Researcher: Which two sequences does the work begin with?

Modeller: The target is a DUF2267 domain-containing protein from Actinomycetes, and the binder is a nanobody.

Target, DUF2267 domain-containing protein: MQYEEFIAQVCQDASIGDRTRAESAVEASLHVLGQRLAGSEPLDLAAQLPARLREVLTGHQDTGETFGVDEFCRRVAQREGNHASPDAALDHARAVLGTVARTVGAREVDQLRSQLPPGYTVLMQ

Starting nanobody: QVQLQESGGGLVQAGGSLRLSCAASGSLSRVLLAGWYRQAPGKQRELVAAITSKGLTDYANSVKGRFTISRDNAANTVYLQMNSLKPEDTAVYYCNVLYPEPPRNLGTYWGQGTQVTVSS

This is the structural model for those sequences.
């Protein structure tokens, strides 16, 4: 999936009418996902994403924090800042993670799900 | 700030049922995510069930098919229906919500917990 298709899919799924806001939603959710994932998983996912998004996912060098879905959404809202109401953070995260799941192969989706504790399924439908 | 109060806990025999309630001081329509967690003695708090404002749910594998989370926005209450209870379900059960915090944040708010004890 190319960058423009990725952004368009997120716009559609989250009902975002503005490209700048869609790009902010994508950046925020992938950044927080990169904080949550451990080991080589950020690199494995990034290899199947559009090139413009790879550094967003892999630019963080943490060993993976273990926060749950509520803190995930809180961090997304914080990072989106003025580009979105905090009320929209869950829908944005869901649209982005859902688009990741449709972009990467089934093995990568299984690996992603294996690192995420209960609760994250609400974001990965 | 949102305040949460759990109720409905108690002692029940294995195979029995309980319904937990979590009453919120604020409007549930503004809650992005509500959850039930539990903590057994000597263990870490774990998520049991979660529900979004649009009704999407997720469950811990250990309770799938036995527990059902629901929400009633008119009553400002989140429920956990617990069926086919087992002794390993014994824990303090907490609700939490993810709720807007002006000017531009989300906050996580917790109740004080309700004890569930399942005897064999």
């Amino acid at each position: 999936m190319q960058y423009e298709e990725f952004i368009a899919q997120v716009c559609q799924d989250a009902s975002i009418g503005d490209r700048t806001r869609a790009e902010s939603a994508v950046e925020a959710s992938l950044h927080v996902l990169g904080q949550r994932l451990a080991g080589s998983e950020p690199l494995d996912l990034a290899a199947q994403l559009p090139a413009r998004l790879r550094e967003v996912l892999t630019g963080h060098q943490d060993t993976g924090e273990t926060f749950g879905v509520d803190e995930f959404c809180r961090r997304v809202a914080q990072r989106e800042g003025n580009h979105a109401s905090p009320d929209a953070a869950l829908d944005h995260a869901r649209a982005v993670l859902g688009t990741v799941a449709r972009t990467v192969g089934a093995r990568e989706v299984d690996q992603l799900r294996s690192q995420l504790p209960p609760g994250y399924t609400v974001l990965m439908q | 700030q949102v305040q949460l109060q759990e109720s409905g806990g108690g002692l029940v025999q294995a195979g029995g049922s309980l319904r937990l309630s979590c009453a919120a001081s604020g409007s549930l329509s503004r809650v992005l995510l509500a959850g039930w967690y539990r903590q057994a003695p000597g263990k870490q708090r774990e998520l049991v069930a979660a529900i979004t404002s649009k009704g999407l749910t997720d469950y811990a594998n250990s309770v799938k098919g036995r527990f059902t989370i629901s929400r009633d926005n008119a009553a400002n209450t989140v429920y956990l229906q617990m069926n086919s209870l087992k002794p390993e379900d014994t824990a303090v059960y907490y609700c939490n919500v993810l709720y807007p915090e002006p000017p531009r944040n989300l906050g996580t708010y917790w109740g004080q917990g309700t004890q569930v004890t399942v005897s064999s």

Residues are counted straight along each chain, not by an antibody numbering scheme.

Researcher: Where on the target does the nanobody sit?

Modeller: On a mostly helical face. Target Val69, Ala77, Pro86, Leu90 and Val122 offer greasy surface, Asp70, Asp87 and Asp91 bring negative charge, and Arg74 and Arg94 bring positive charge. Gly81, Asn82 and Gln125 lie in loops. All structures and outcomes here are computed; no experiment has tested them.

Researcher: Start with CDR1 and CDR2: Leu32→Met, Leu33→Phe and Thr57→Asn. How does that design fare?

Modeller: It comes out far behind the starting design in the prediction, so nothing is carried forward. Binder Leu32 packs against target Asp87 and Leu90, and Leu33 against Val69, Asp70 and Leu90; Thr57 only grazes Val122 and Gln125. With the changes, the model no longer places the nanobody confidently. Bulkier Phe33 may fit poorly, but the three changes can't be separated.

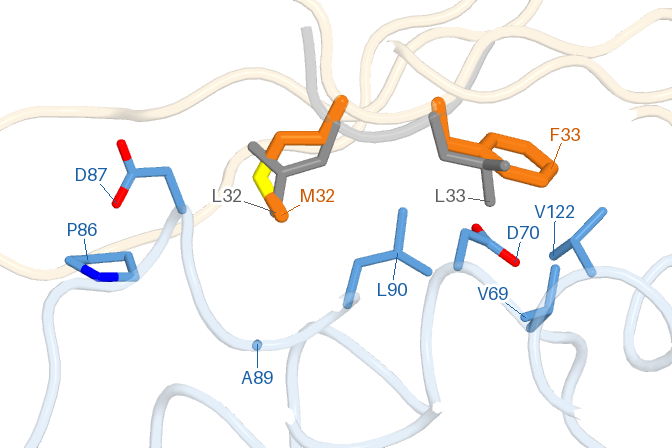
Leu32→Met and Leu33→Phe near target Val69, Asp70, Asp87 and Leu90, with the old side chains gray, the new ones orange and the target blue. The close-ups each come from a single predicted structure, whose polar contacts are dashed; the discussion ignores those that don't recur across predictions.

Researcher: Next, Arg30→Lys in CDR1, Lys54→Pro in CDR2 and Leu106→Arg in CDR3?

Modeller: Predicted affinity decreases sharply, and the starting design remains the incumbent. Arg30 and Lys54 form salt bridges with target Asp87 and Asp91, while Leu106 packs on Arg74, Ala77 and Pro86. Again no trustworthy placement emerges. Proline removes the charge at 54, and Arg106 puts a positive charge beside target Arg74; either could plausibly hurt.

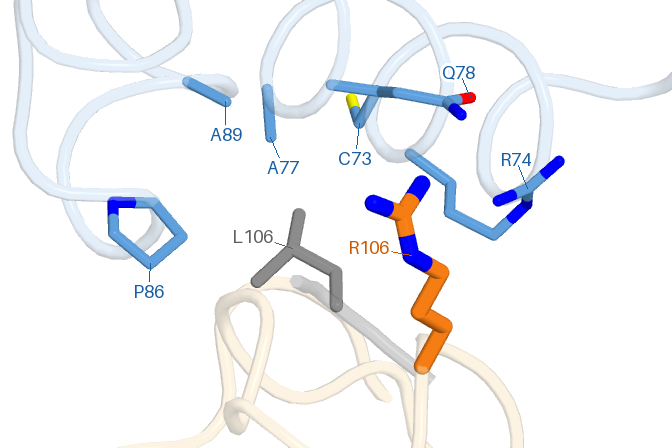
Leu106→Arg near target Arg74, Ala77 and Pro86, with the variant laid onto the earlier design's pose.

Researcher: What about Ser53→Lys and Leu56→Ile in CDR2, with Pro103→Ser in CDR3?

Modeller: The design scores level with the incumbent, which stays. Ile56 keeps contact with target Arg94 and trades Gln125 for Val122. Positions 53 and 103 have no steady contact before or after. Elsewhere, Pro100 gains Asp87, while Leu32 loses Leu90 and Arg104 loses its packing on Asn82. These gains and losses may roughly cancel.

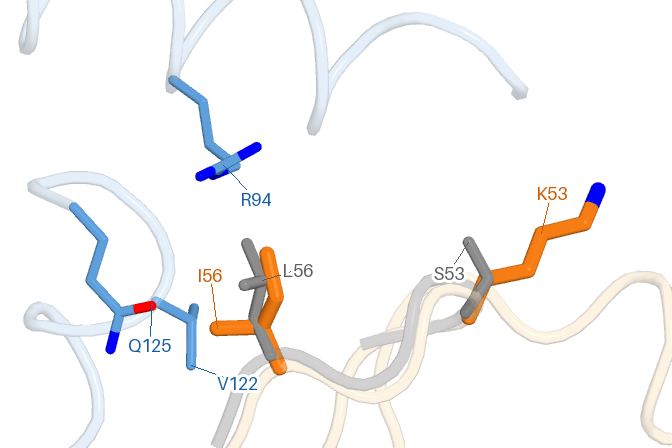
Ser53→Lys and Leu56→Ile near target Arg94, Val122 and Gln125.

Researcher: Now Thr52→Ile in CDR2, with Arg104→Tyr and Gly107→Ala in CDR3?

Modeller: This design is predicted to boost binding, and all three changes are carried forward. Thr52 already touches target Leu90 and Val122; Ile52 adds Arg94. Arg104 gives up its hydrogen bonds to Asn82 and to the backbone of Gly81 and Ala84, and Tyr104 packs on Gly81 and Asn82 instead. Position 107 stays out of contact. More greasy surface at 52 may help, though the gain belongs to the set.

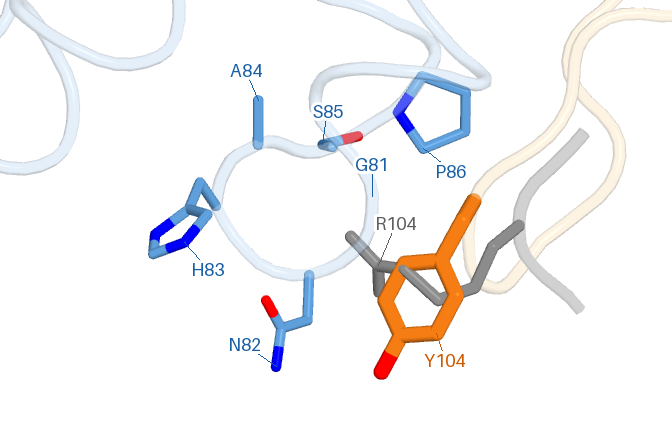
Arg104→Tyr beside target Gly81 and Asn82.

Researcher: On that new incumbent, try Leu32→Phe, Leu33→Val and Thr108→Val, the last in CDR3?

Modeller: It scores far below the incumbent, so the changes are dropped. Leu32 still packs on target Asp87 and Leu90, Leu33 on Val69 and Asp70, and Thr108 lightly touches Asp70 and Arg74. The altered design gets no reliable placement. All three replacements are nonpolar, so lost greasiness is an unlikely cause; altered size and shape may matter more.

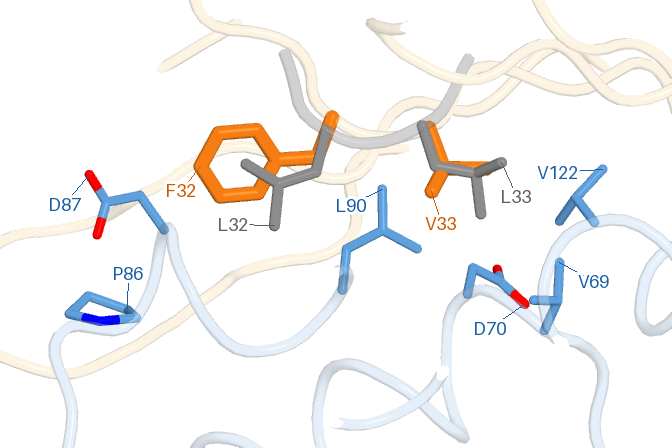
Leu32→Phe and Leu33→Val near target Val69, Asp70, Asp87 and Leu90.

Researcher: And Leu32→Ile with Leu33→Asn, plus Pro102→Thr in CDR3?

Modeller: Binding is predicted to diminish greatly, leaving the incumbent in place. The two leucines make the same contacts as before, and Pro102 just brushes target Pro86. Once more the model can't settle on a placement. Asn33 sets a polar side chain where a greasy one met Val69, a likely but unproven contributor.

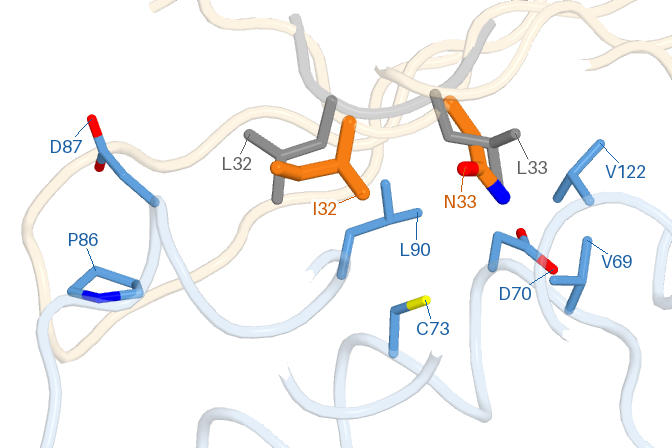
Leu32→Ile and Leu33→Asn near target Val69, Asp70, Asp87 and Leu90, with the variant laid onto the earlier design's pose.

Researcher: Consider Lys54→Trp and Asp58→Ser in CDR2, with Leu106→Glu in CDR3.

Modeller: That design comes out behind in the prediction, and the incumbent holds. The nanobody shifts to a different pose. Lys54, near like-charged target Arg94, becomes a Trp54 touching Asp70, Cys73 and Arg74. Asp58 trades Gly119 and Thr121 for a Ser58 that packs on Leu90 and hydrogen-bonds to Asp91 and Arg94. Leu106 leaves its pocket of Cys73, Arg74, Ala77 and Pro86, and Glu106 lands by Pro117 and Pro118. A charged side chain probably suits that greasy pocket badly.

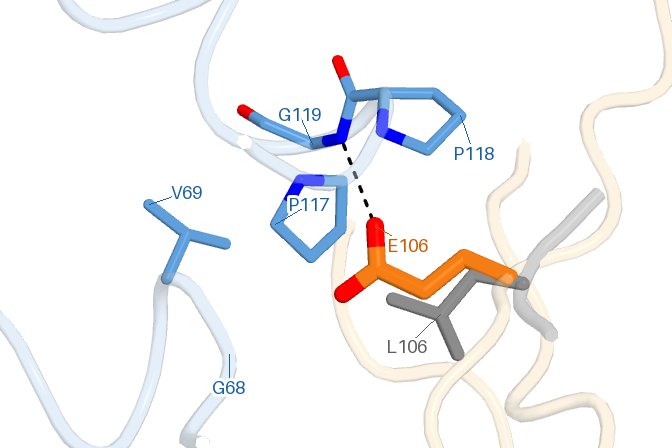
Leu106→Glu near target Pro117, Pro118 and Gly119, with the old binder laid onto the new pose.

Researcher: Does Leu56→Pro in CDR2 together with Leu98→Met in CDR3 change much?

Modeller: Yes, predicted affinity decreases, and neither change is kept. Yet the direct contacts look alike: position 56 still skims target Arg94, Val122 and Gln125, and position 98 still packs on Asp70 and Cys73. Asn105 even gains a hydrogen bond to Gln78. The contacts don't explain the drop; proline's rigidity in CDR2 is one possible cause.

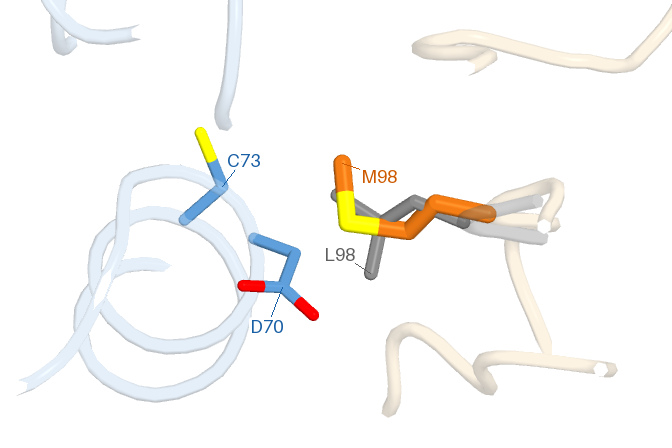
Leu98→Met against target Asp70 and Cys73.

Researcher: Take one change alone: Glu101→Gly in CDR3.

Modeller: It is expected to reduce affinity, so Glu101 stays. Neither residue steadily touches the target, but neighbours move: Leu98 loses Asp70 and Pro100 loses Pro86, while Tyr37 gains a hydrogen bond to Asp70. Glycine is more flexible, which may loosen the loop that presents those neighbours.

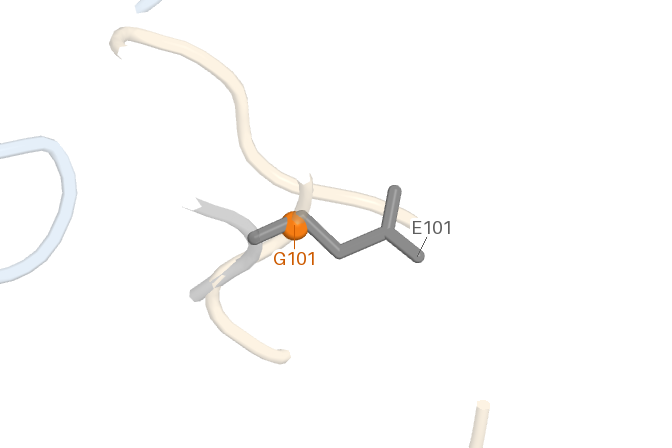
Glu101→Gly in the binder, with no target residue close enough to be drawn.

Researcher: Return to Ser53→Lys and Leu56→Ile, this time without a change at 103?

Modeller: Here the design scores above the incumbent and replaces it, with both changes retained. Leu56 only skims target Arg94, Val122 and Gln125, whereas Ile56 packs on Gln125. Lys53 still makes no steady contact. The firmer packing may contribute, but the pair isn't separated. The earlier test had a different background as well as Ser103, so Ser103 can't be blamed for its flat result.

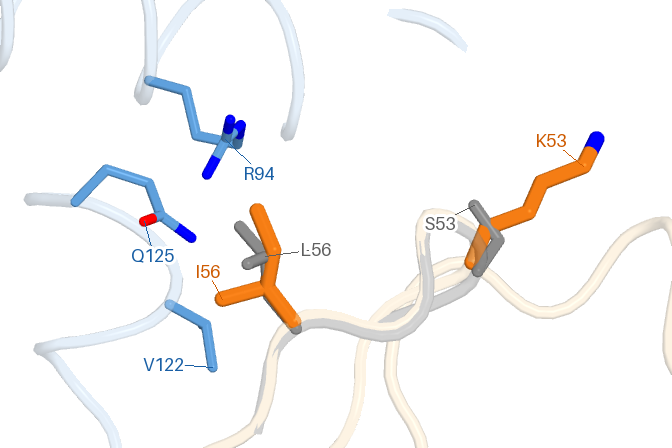
Ser53→Lys and Leu56→Ile near target Arg94, Val122 and Gln125.

Researcher: What does Asn96→Lys do at the start of CDR3?

Modeller: This single change is predicted to boost binding, and it joins the incumbent. Asn96 barely reaches target Asp70; Lys96 packs on it and forms a salt bridge. Opposite charges offer a simple reason. Nearby, Tyr104 gains a backbone hydrogen bond with Gln78, Asn105 bonds to Gln78 and Thr108 to Asp70. Leu33 gives up Val69 and Asp70, and Leu47 gives up Gly119.

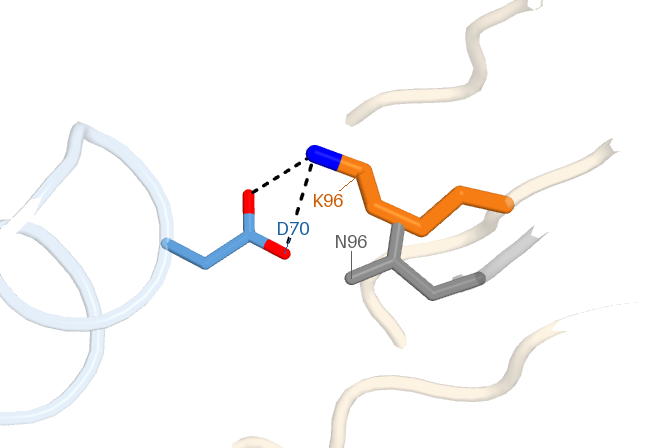
Asn96→Lys beside target Asp70.

Researcher: Then Leu32→Ile in CDR1, with Pro100→Val and Asn105→Phe in CDR3?

Modeller: The trio comes out behind, and the incumbent is unchanged. Ile32 keeps target Asp87 but loses Leu90; Val100 also keeps Asp87 but loses Pro86. Phe105 grazes Pro86 and can't replace the side-chain hydrogen bond to Gln78. Arg30 loses its salt bridge with Asp87, although Lys54 gains one with Asp91. Thinner contact probably underlies the predicted loss, with no single culprit.

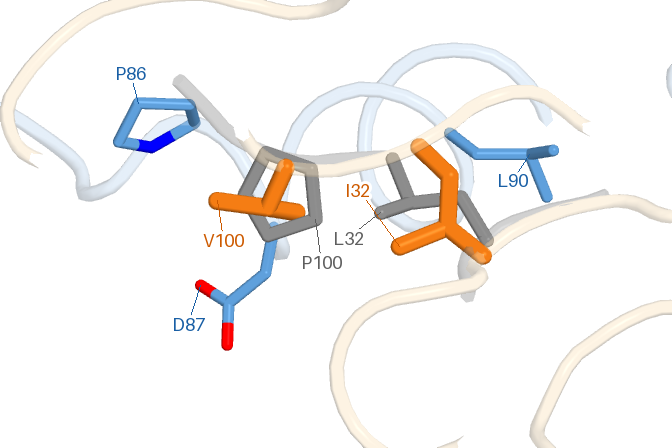
Leu32→Ile and Pro100→Val near target Pro86, Asp87 and Leu90.

Researcher: How about Asp58→Asn, alone, in CDR2?

Modeller: Predicted affinity holds about steady, and the incumbent keeps Asp58. Asn58 still packs on target Thr121 but loses the hydrogen bond to it. The two side chains are similar in size, so the retained packing may be enough to limit the effect.

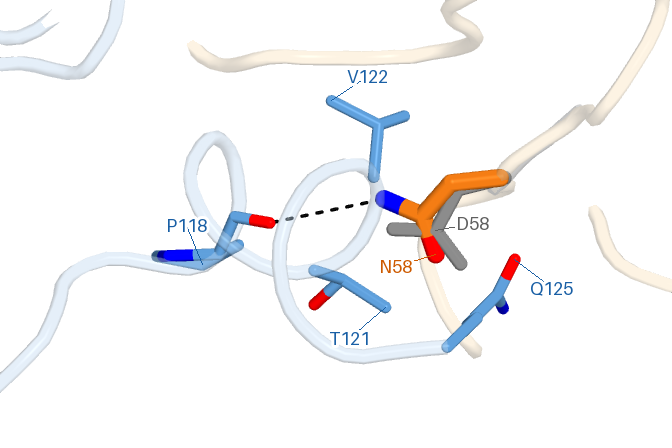
Asp58→Asn near target Thr121.

Researcher: Next come Arg30→Tyr, Lys96→His and Pro102→Val.

Modeller: That combination is predicted to diminish binding severely; none of it is kept. Tyr30 has no steady contact, ending the salt bridge with target Asp87. His96 only grazes Asp70, ending a second one. Val102 loses the slight touch on Pro86. Leu33 and Ile56 gain some packing, but backbone bonds from Tyr104 and Leu106 disappear. Losing two charge pairings is a reasonable explanation.

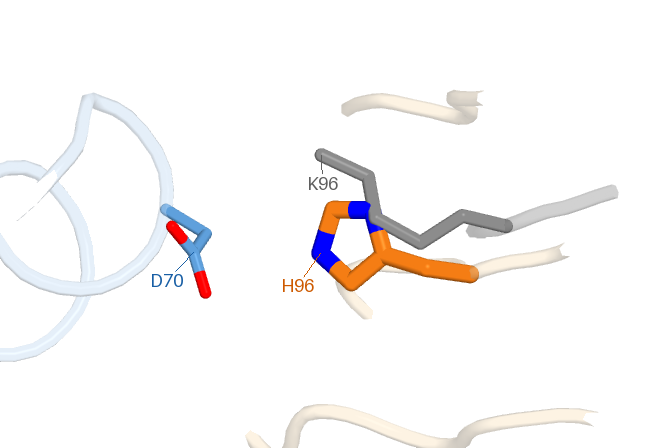
Lys96→His beside target Asp70.

Researcher: Would larger aromatics work in CDR3, with Pro103→Tyr and Leu106→Trp?

Modeller: The design scores far below the incumbent, which stands. Pro103 merely brushes target Pro86, while Leu106 fills the space by Cys73, Arg74, Ala77 and Pro86, and its backbone hydrogen-bonds to Arg74. No dependable placement survives the changes. Trp106 may be too large for that space, though Tyr103 could share the blame.

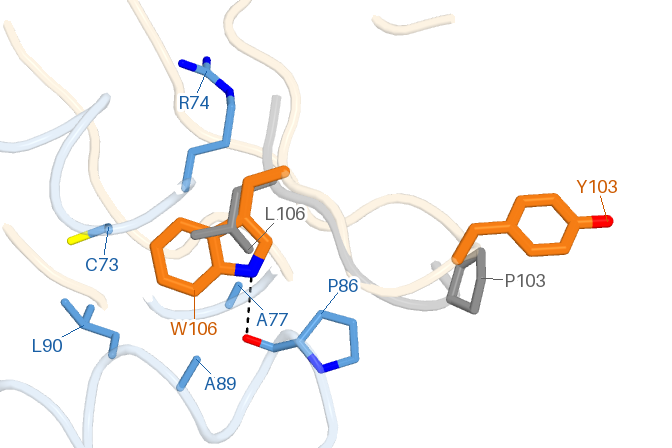
Pro103→Tyr and Leu106→Trp near target Cys73, Arg74, Ala77 and Pro86.

Researcher: Since Asp87 is acidic, what about Pro100→Arg in CDR3?

Modeller: Predicted affinity falls steeply, so Pro100 remains. Arg100 does form a salt bridge with target Asp87, but Arg30 loses its own to the same residue. Packing on Pro86 goes too, as do Leu32's contact with Leu90 and Leu98's with Cys73. The new charge probably competes with Arg30 rather than adding to it.

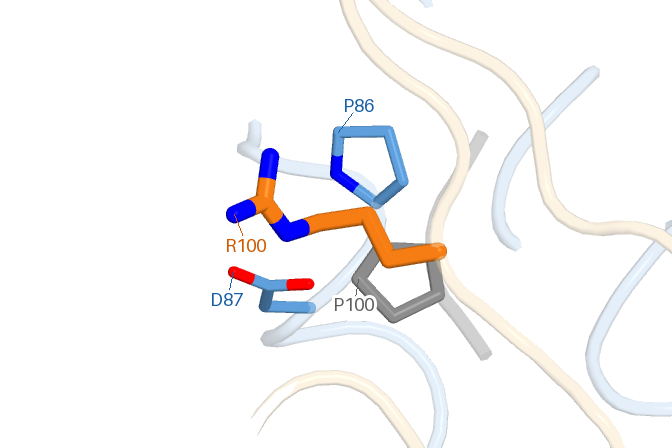
Pro100→Arg near target Pro86 and Asp87.

Researcher: And Asn105→Ile, also on its own?

Modeller: It is expected to reduce affinity substantially, and Asn105 is retained. Ile105 grazes target Pro86 but has no side-chain group to hydrogen-bond with Gln78. Backbone bonds from Tyr104 to Gln78 and Leu106 to Arg74 vanish, along with Thr108's bond to Asp70. Leu33 gains packing on Val69 and Leu90, evidently not enough to compensate in the prediction.

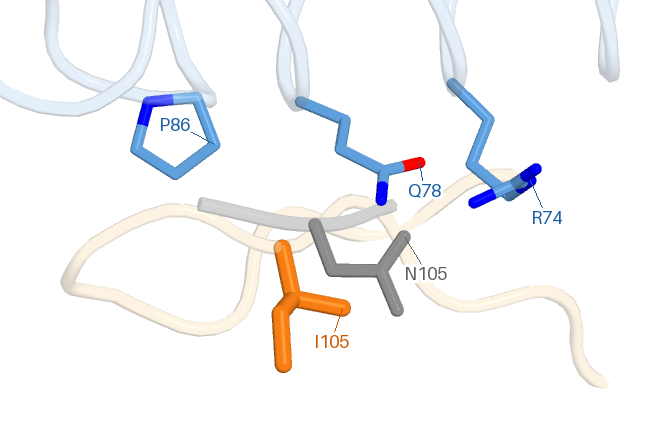
Asn105→Ile near target Arg74, Gln78 and Pro86.

Researcher: Which design leads now, and what does it contain?

Modeller: The incumbent carrying Thr52→Ile, Ser53→Lys, Leu56→Ile, Asn96→Lys, Arg104→Tyr and Gly107→Ala. Its predicted affinity is far above the starting design's, with a confidently modelled interface.

Best predicted nanobody: QVQLQESGGGLVQAGGSLRLSCAASGSLSRVLLAGWYRQAPGKQRELVAAIIKKGITDYANSVKGRFTISRDNAANTVYLQMNSLKPEDTAVYYCKVLYPEPPYNLATYWGQGTQVTVSS

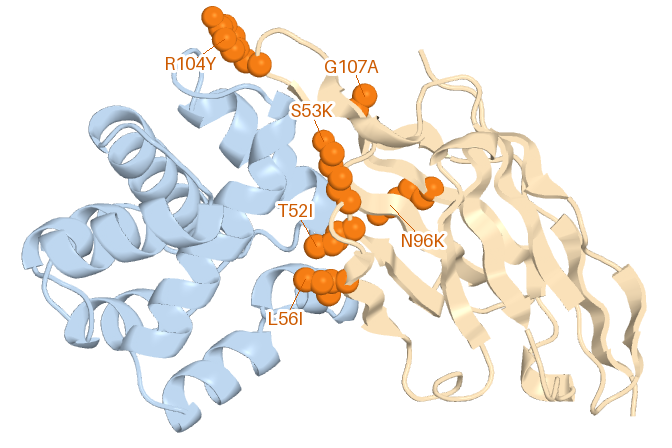
The whole complex, target pale blue and binder pale orange, with the side chains that differ from the start as orange spheres.

Researcher: What does this target want from a binder?

Modeller: The predictions favor positive charge facing its acids: Lys96 for Asp70, the clearest single gain, and Arg30 for Asp87, though changes at 30 were only tested in company. They favor greasy side chains at 32, 52, 98 and 106, against Leu90, Cys73, Ala77 and Pro86. Leu106 looks particularly demanding: designs with Arg, Glu or Trp there all fall behind, always alongside other changes.

Keep Asn105 for Gln78 and Pro100 for Pro86 and Asp87; single changes at both cost heavily. Tyr104 and Ile56 suit their places, but each arrived with partners. Position 58 tolerates Asp or Asn. Avoid adding a second positive charge at Asp87, reshaping Leu32 and Leu33 together, or swapping Glu101 for glycine merely because it touches nothing.